The target is a peroxiredoxin from Pseudomonadota.

Target sequence: MTGLTVIVTTPDRVRFRAGLTLAIAQRALGGRVRLYCHEASVALLTQALRDDDDSAALASAGLPDRQGLIAMAQANGVTLIACQTGMAMMGLAMDGLADGVEAGGMMGLLADLGDDRLVTV

Starting minibinder sequence: DPAAPPLAPAEDYASLEELIRAYWREMRRRYRRYLRQKAAAGDDRPARRAARRRFIDEASDFIQNYLRVLQEFREEERRRQ

The predicted pose of the binder on its target:
């Protein structure tokens, strides 16, 4: 199965949700999936102590919120990658990110792209 | 909360669509259990982290079973062609 690499380009929760949904769906069909948060979008991968503003509404609808989608993506075997430059920009260390998130860079991501489809959200 | 059942063998599924629906049904069941455990934990941060770890571990085991069934289903389709 052809793999998928998703690049998240902005710290927009709506686009991030779409990217994670795409990644989870692709994993259910097989093949590797990587999701890379570029620059400021690394903030979307933080381990939040509090739920997001929409978490209660999403839970009432039986839908995962941002933290739930991250957990579900990891459970599905999606590799989540935080941009090292983005972490420096945002003042984030690895212990501020969700468990299991890897650190990486765009050049390394593309050098290991192989036959993956490449999508930006 | 009763444990969610494992997936049926590959030969029980008439189509890939049927298998994918079973996957999502069972994944939703596991996620709802996680939501209940998270709600029960409230503001207890260690308990919330424990619920998350349990979900990831249990779902990861289920997904490995699913990927084996998916592979078997694909192999069976090829033999029929």
């Amino acid at each position: 199965m052809t793999g998928l690499t998703v690049i998240v380009t902005t710290p927009d929760r709506v686009r991030f949700r779409a990217g994670l949904t795409l990644a989870i769906a692709q994993r259910a069909l097989g093949g590797r999936v990587r999701l890379y948060c570029h620059e400021a979008s690394v903030a979307l991968l933080t381990q939040a102590l509090r739920d997001d503003d929409d978490s209660a509404a999403l839970a009432s609808a039986g839908l995962p919120d941002r933290q739930g989608l991250i957990a579900m993506a990891q459970a599905n075997g999606v590799t989540l990658i935080a941009c090292q430059t983005g972490m420096a920009m945002m003042g984030l260390a690895m212990d501020g990110l969700a468990d299991g998130v890897e650190a990486g860079g765009m050049m390394g991501l593309l050098a290991d792209l192989g036959d993956d489809r490449l999508v930006t959200v | 909360d009763p444990a969610a059942p494992p997936l049926a063998p590959a030969e029980d599924y008439a189509s890939l669509e049927e298998l994918i629906r079973a996957y999502w049904r069972e994944m939703r069941r596991r996620y709802r259990r996680y939501l209940r455990q998270k709600a029960a934990a409230g503001d207890d941060r260690p308990a919330r982290r424990a619920a998350r770890r349990r979900f990831i571990d249990e779902a990861s085991d289920f997904i490995q079973n699913y990927l084996r069934v998916l592979q078997e289903f694909r192999e069976e389709e090829r033999r029929r062609q």

All structures and changes in binding described here come from prediction, and none has been measured.

## Round 1: positions 23, 31 and 55

The binder substitutions p.Tyr23Phe and p.Tyr31Ser in helix 1, with p.Phe55Val in helix 2, are predicted to be deleterious. They remove a hydroxyl group and two aromatic rings. Neither the variant nor the starting design is placed reliably on the target, so contacts cannot explain the result. The starting design remains the template, the best design so far.

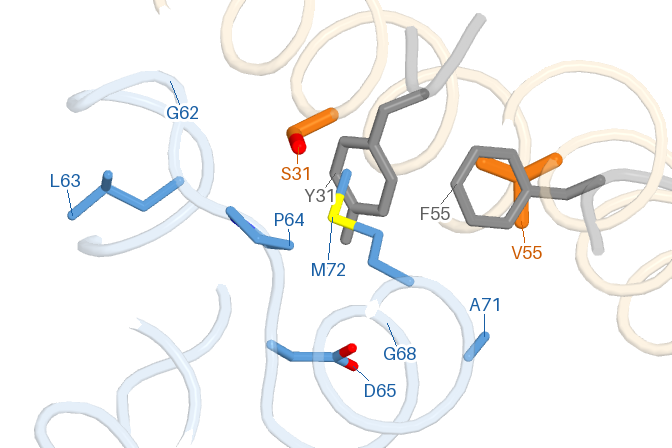
Binder p.Tyr31Ser and p.Phe55Val near target Pro64, Gly68, Ala71 and Met72, with old side chains in gray, new ones in orange and target residues in blue. In every panel, a dashed line is a polar contact in that particular model; the discussion ignores those that don't recur across predictions.

## Round 2: position 55

On its own, p.Phe55Ala is disfavored by the calculation and is discarded. The binding mode is still uncertain. Alanine removes most of a large hydrophobic side chain, which may matter either to the binder's fold or to its association with the target.

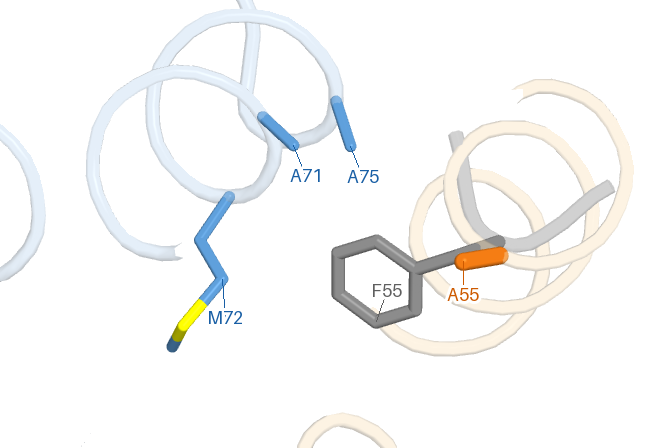
Binder p.Phe55Ala beside target Ala71, Met72 and Ala75.

## Round 3: positions 55, 63 and 66

Combining p.Phe55Trp, p.Ile63Leu and p.Tyr66Ser in helix 2 is predicted to weaken binding, and the template is unchanged. Again there is no dependable model of the complex. Variants with smaller and larger residues at position 55 have now lost ground, although only alanine has been tested alone.

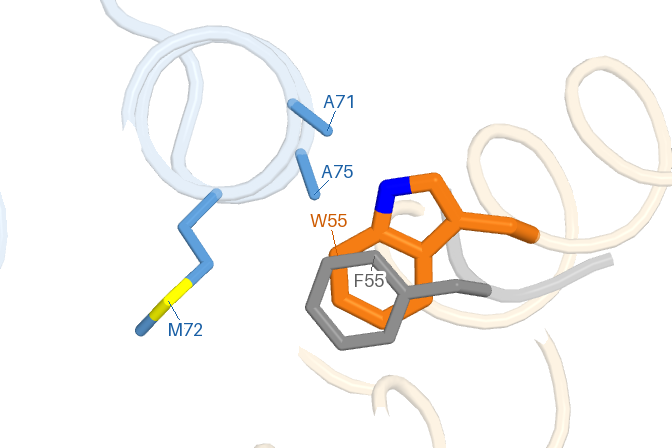
Binder p.Phe55Trp beside target Ala71, Met72 and Ala75.

## Round 4: positions 56 and 63

The helix 2 pair p.Ile56Val and p.Ile63Met is predicted to strengthen binding greatly, and the variant becomes the template. A well-defined complex now appears, in which binder Val56 rests against target Ala71 and Gln74, while binder Met63 lies against target Arg27 and Asn76. Valine is a carbon smaller than isoleucine, and methionine is unbranched and flexible, so either could let the helix settle closer to the target. Their contributions cannot be separated.

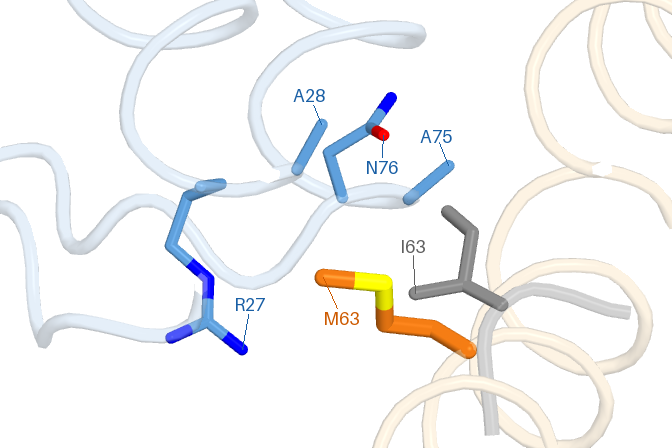
Binder p.Ile63Met among target Arg27, Ala28, Ala75 and Asn76.

## Round 5: position 63

The substitution p.Met63Ala is predicted to be beneficial and is carried forward. Methionine packs against target Arg27 and Asn76, whereas alanine only grazes target Ala75 and Asn76. Since less contact accompanies a better result, this site probably has little use for bulk. Alanine's strong helical propensity may also help.

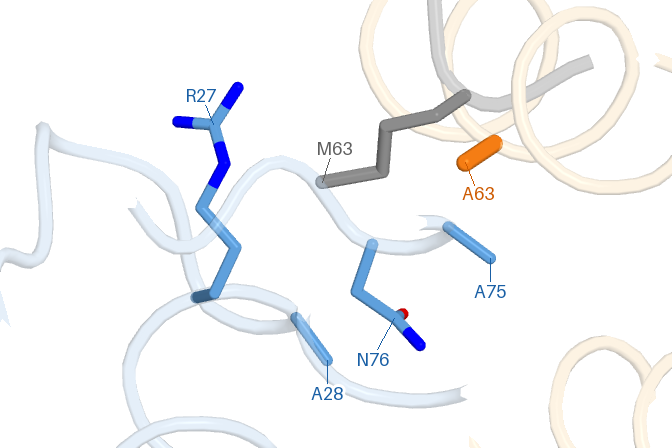
Binder p.Met63Ala among target Arg27, Ala28, Ala75 and Asn76.

## Round 6: positions 24, 45 and 74

The calculation disfavors p.Trp24Val in helix 1 combined with p.Arg45Val and p.Arg74Leu in helix 2, so none is kept. Binder Val24 gives up the tryptophan's packing against target Ile24 and Ala28, while binder Val45 preserves the contact with target Leu49. Binder Leu74 cannot donate the arginine's hydrogen bond to the backbone of target Leu29. Elsewhere, binder Arg48 loses its salt bridge to target Asp51, and binder Arg52 gains a hydrogen bond to the backbone of target Asp99. Any of the losses could contribute.

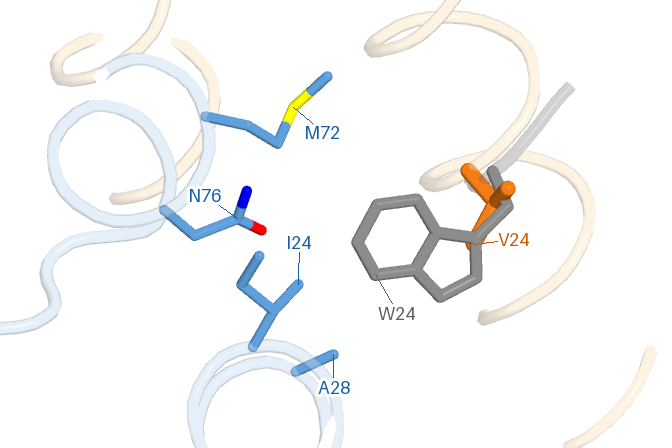
Binder p.Trp24Val near target Ile24, Ala28, Met72 and Asn76.

## Round 7: position 52

In helix 2, p.Arg52Trp is predicted to be strongly deleterious and is rejected. The arginine packs against target Ala71 and forms a hydrogen bond with target Gln74. Tryptophan contacts target Gln67 and Ala71 but lacks that bond. The site appears to suit a flexible side chain with a polar, charged tip better than a rigid ring.

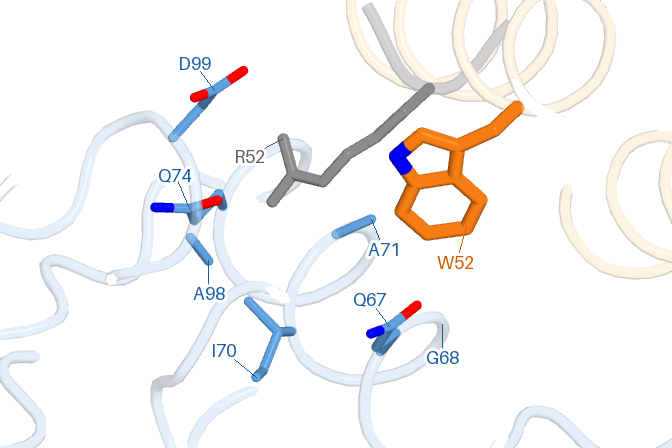
Binder p.Arg52Trp near target Gln67, Ala71, Gln74 and Asp99.

## Round 8: position 14

The loop substitution p.Ala14Ser is predicted to be neutral, and the template keeps its alanine. Neither residue makes lasting contact with the target, which is consistent with an added hydroxyl having little effect.

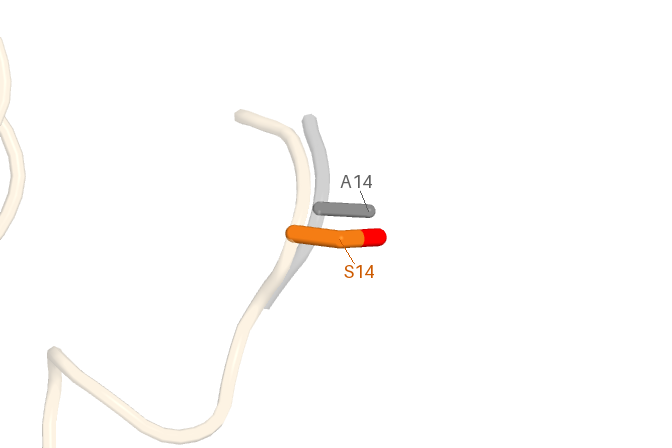
Binder p.Ala14Ser, with no target residue near enough to be drawn.

## Round 9: position 70

A large loss of binding is predicted for p.Leu70Trp in helix 2, which is discarded. The leucine packs against target Leu29, but the larger tryptophan hardly reaches it. Binder Arg74, one helical turn away, also loses its hydrogen bond to the backbone of that residue. A poorly fitting ring may therefore disturb both the hydrophobic contact and its polar neighbor.

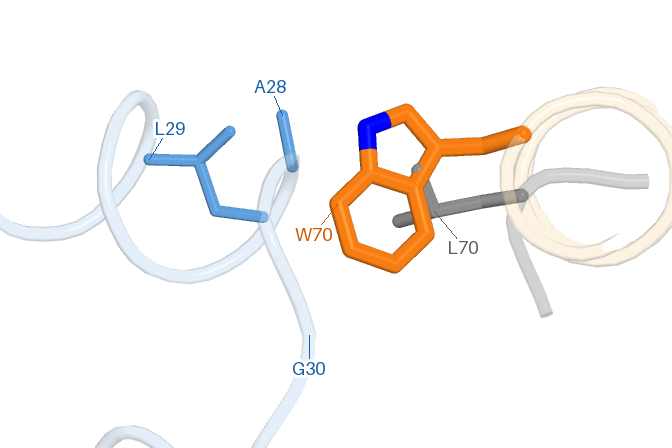
Binder p.Leu70Trp beside target Ala28, Leu29 and Gly30.

## Round 10: position 67

With p.Leu67Met in helix 2, predicted binding is essentially unchanged, and the template stands. Leucine only brushes target Arg27 and Gly30, while methionine packs against them more fully. The closer contact brings no evident benefit, perhaps because ordering a flexible side chain offsets the gain.

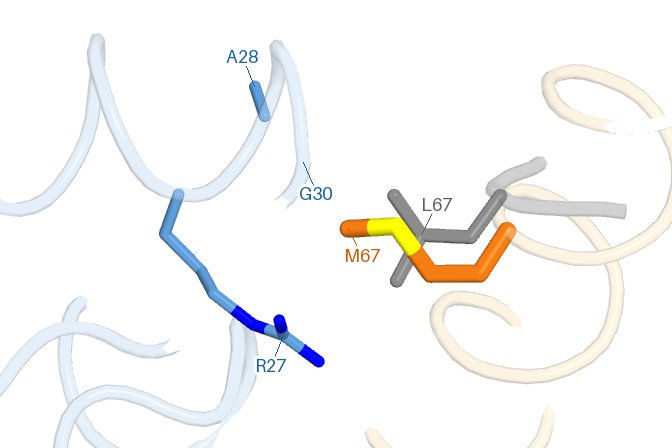
Binder p.Leu67Met beside target Arg27, Ala28 and Gly30.

## Round 11: positions 31, 60 and 70

Together, p.Tyr31Asn, p.Ser60Leu and p.Leu70Thr are strongly disfavored by the calculation and are dropped. The variant no longer has a reliable position on the target. In the template, binder Tyr31 on helix 1 covers target Pro64, Gly68 and Met72. On helix 2, binder Ser60 forms a hydrogen bond with the backbone of target Ala75, and binder Leu70 meets target Leu29. Placing smaller, polar residues at two packing sites is a plausible cause, although no substitution is isolated.

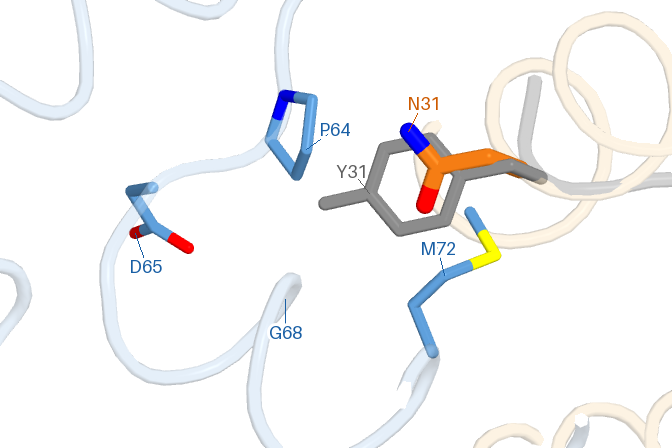
Binder p.Tyr31Asn near target Pro64, Asp65, Gly68 and Met72, with the variant superimposed on the earlier design's pose.

## Round 12: positions 52, 59 and 67

The helix 2 set p.Arg52Thr, p.Ala59Ile and p.Leu67Met is predicted to weaken binding severely and is not adopted. Here too the binding mode becomes uncertain. Because Met67 alone is neutral, the other substitutions are the likelier causes. Threonine is probably too short to reproduce the arginine's contacts with target Ala71 and Gln74, and isoleucine adds branched bulk where alanine just reaches target Ala75.

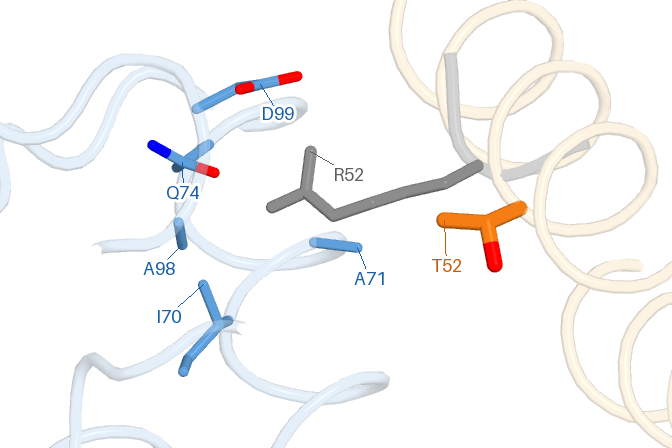
Binder p.Arg52Thr near target Ala71, Gln74 and Asp99.

## Round 13: positions 3 and 38

Pairing p.Ala3Gly in a loop with p.Lys38Leu in helix 1 is predicted to be neutral, leaving the template as it is. Position 3 has no persistent target contact with either residue. Binder Lys38 forms a salt bridge with target Asp51 that leucine cannot make, and binder Arg48 loses its own bridge to that aspartate. Meanwhile, binder Leu35 and Arg48 gain packing against target Gly62 and Leu49, respectively. Either this compensates or the salt bridges contribute little.

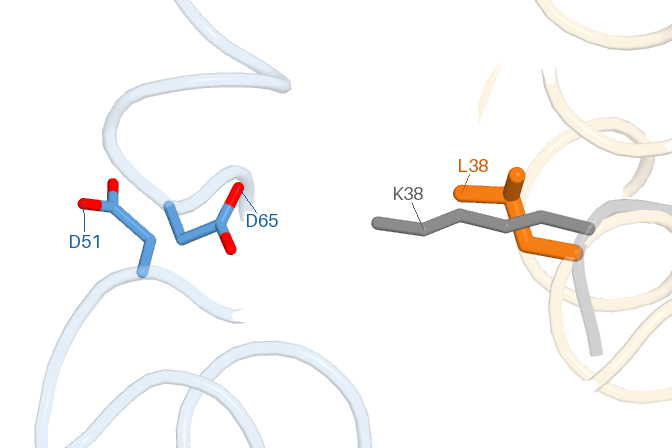
Binder p.Lys38Leu near target Asp51 and Asp65.

## Round 14: positions 24 and 60

The calculation neither favors nor disfavors p.Trp24Gln with p.Ser60Pro, and the pair is not retained. Binder Gln24 abandons the packing against target Ile24 and Ala28. Binder Pro60, which has no amide hydrogen to donate, loses the hydrogen bond to the backbone of target Ala75 and only skims that residue. Binder Ala59 now packs against target Ala75, while the bridge from binder Arg48 to target Asp51 disappears. The tryptophan thus seems dispensable in this context.

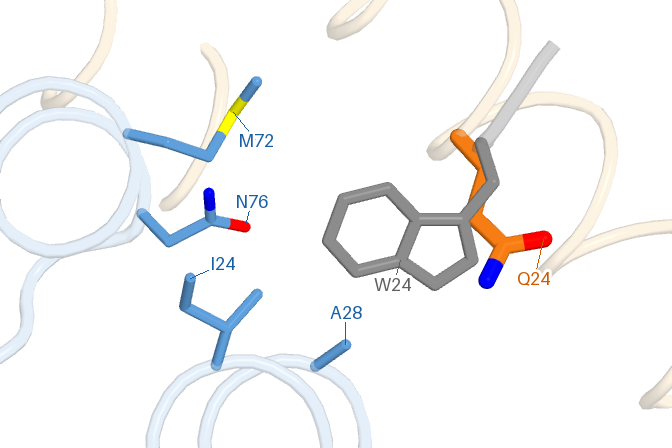
Binder p.Trp24Gln near target Ile24, Ala28, Met72 and Asn76.

## Round 15: position 59

The substitution p.Ala59Gly in helix 2 is favored by the calculation and enters the template. Both residues touch target Ala75 only lightly, and the changes in contact lie elsewhere. Binder Tyr23 and Trp24 now pack against target Asn76, and binder Arg52 gains a hydrogen bond to the backbone of target Asp99, although binder Arg48 loses its bridge to target Asp51. Glycine usually destabilizes a helix, but removing the methyl group may allow a closer fit that outweighs this cost.

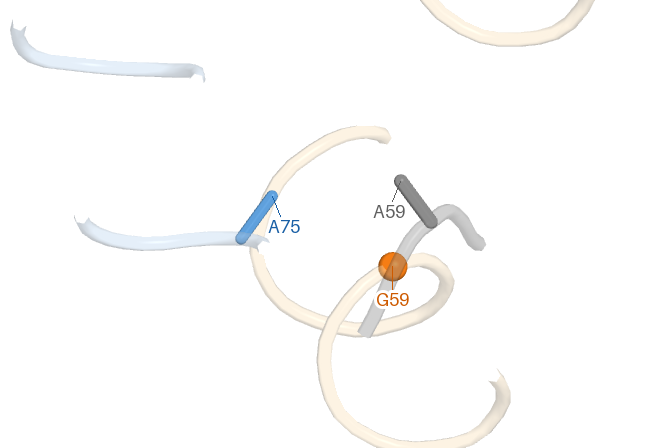
Binder p.Ala59Gly beside target Ala75.

## Round 16: position 52

Applied to the Gly59 template, p.Arg52Trp is predicted to be deleterious, though less so than in round 7, and arginine stays. Tryptophan now packs against target Gln47, Gln67, Ile70, Ala71 and Ala98 and preserves a hydrogen bond to target Gln74. It forfeits the positive charge and the bond to the backbone of target Asp99. Taken together, the two rounds suggest that broader packing does not replace arginine's polar interactions.

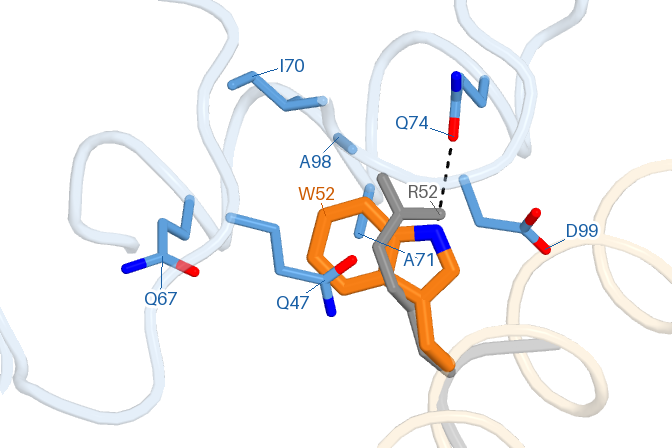
Binder p.Arg52Trp among target Gln47, Gln67, Ile70, Ala71, Gln74, Ala98 and Asp99.

## Round 17: position 70

Introducing p.Leu70Glu is predicted to weaken binding, so leucine is retained. Firm packing against target Leu29 gives way to glancing contacts with target Ala28, Leu29 and Gly30, and binder Arg74 again loses its hydrogen bond to the target backbone. A carboxylate is a poor partner for this nonpolar patch. As with tryptophan, the cost seems to involve both the leucine's fit and the neighboring bond.

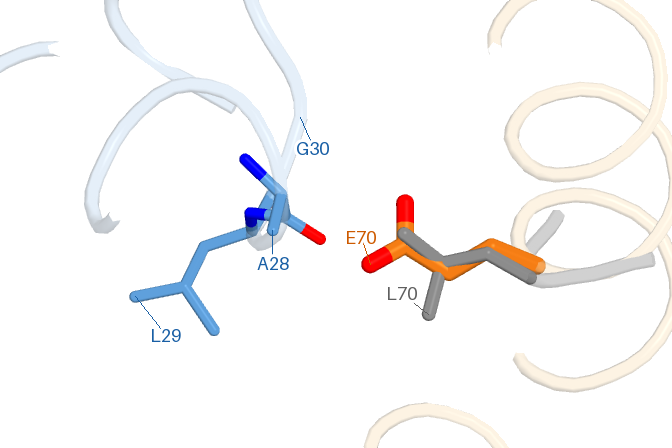
Binder p.Leu70Glu beside target Ala28, Leu29 and Gly30.

## Round 18: position 48

The helix 2 substitution p.Arg48Leu is predicted to be neutral and is not carried forward. In this template the arginine has only marginal contact with target Leu49 and Asp51, and leucine makes no consistent contact at all. With the salt bridge already absent, there is apparently little to lose.

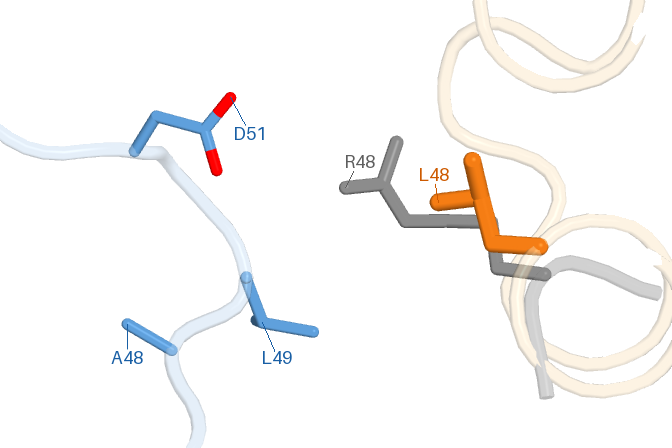
Binder p.Arg48Leu near target Ala48, Leu49 and Asp51.

## Round 19: positions 24, 43 and 60

The combination of p.Trp24Gln, p.Asp43Glu and p.Ser60Lys is predicted to strengthen binding and becomes the template. Binder Gln24 relinquishes the tryptophan's contacts with target Ile24, Ala28 and Asn76, while binder Met27 gains packing against target Ala75. Loop position 43 stays clear of the target. Binder Lys60 keeps the serine's hydrogen bond to target Ala75, which joins the two backbones and needs no particular side chain. Repacking around helix 1 or lysine's greater helical propensity could help, but no single substitution can be credited.

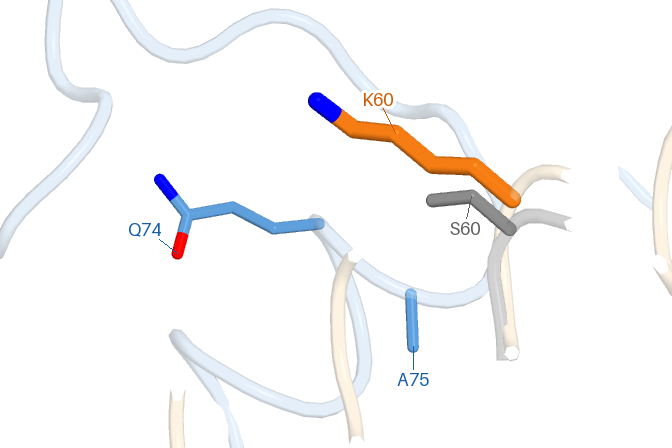
Binder p.Ser60Lys beside target Gln74 and Ala75.

## The resulting design

The best design overall carries p.Trp24Gln, p.Asp43Glu, p.Ile56Val, p.Ala59Gly, p.Ser60Lys and p.Ile63Ala. It is predicted to bind far better than the starting design, and its interface is modelled with confidence.

Final sequence: DPAAPPLAPAEDYASLEELIRAYQREMRRRYRRYLRQKAAAGEDRPARRAARRRFVDEGKDFAQNYLRVLQEFREEERRRQ

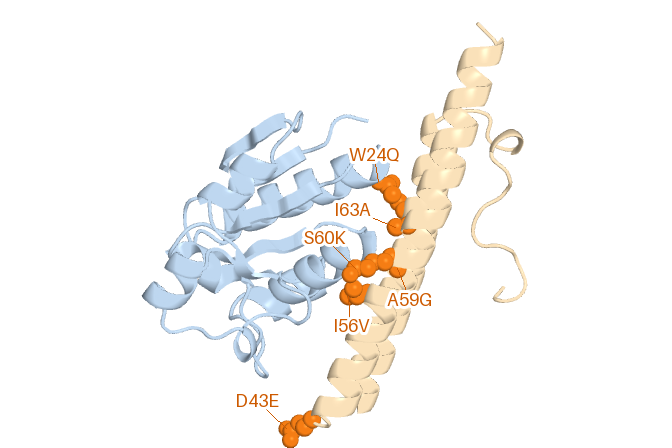
The whole final complex, with the target in pale blue, the binder in pale orange and side chains that differ from the start as orange spheres.

## What the predictions favor against this target

The central surface is the target helix spanning Gly68 to Asn76. Its small residues appear to call for a close approach, and the predictions favor compact side chains on binder helix 2: Val56, Gly59 and Ala63, the last two supported by single substitutions. Larger hydrophobic residues flank them. Binder Phe55 covers target Ala71, Met72 and Ala75, binder Met27 meets target Met72 and Ala75, and binder Tyr31 lies over target Pro64, Gly68 and Met72.

Around this core, the predictions favor arginine at binder position 52, hydrogen bonded to target Gln74 and the Asp99 backbone. They also favor leucine at binder position 70, packed against target Leu29 while binder Arg74 bonds to that residue's backbone. The model includes further hydrogen bonds from binder Tyr23 to target Asn76 and from binder Tyr66 and Lys60 to the backbones of target Ala28 and Ala75, respectively. Binder Arg49 forms a salt bridge with target Asp99, and binder Arg45 packs against target Leu49. The individual value of these further contacts is untested.

Tryptophan at binder position 24 and salt bridges to target Asp51 appear optional. The predictions argue against alanine at binder position 55, tryptophan at 52 or 70, glutamate at 70 and bulk at 63. Overall, they favor a close fit with well-placed hydrogen bonds over larger side chains that merely add contact.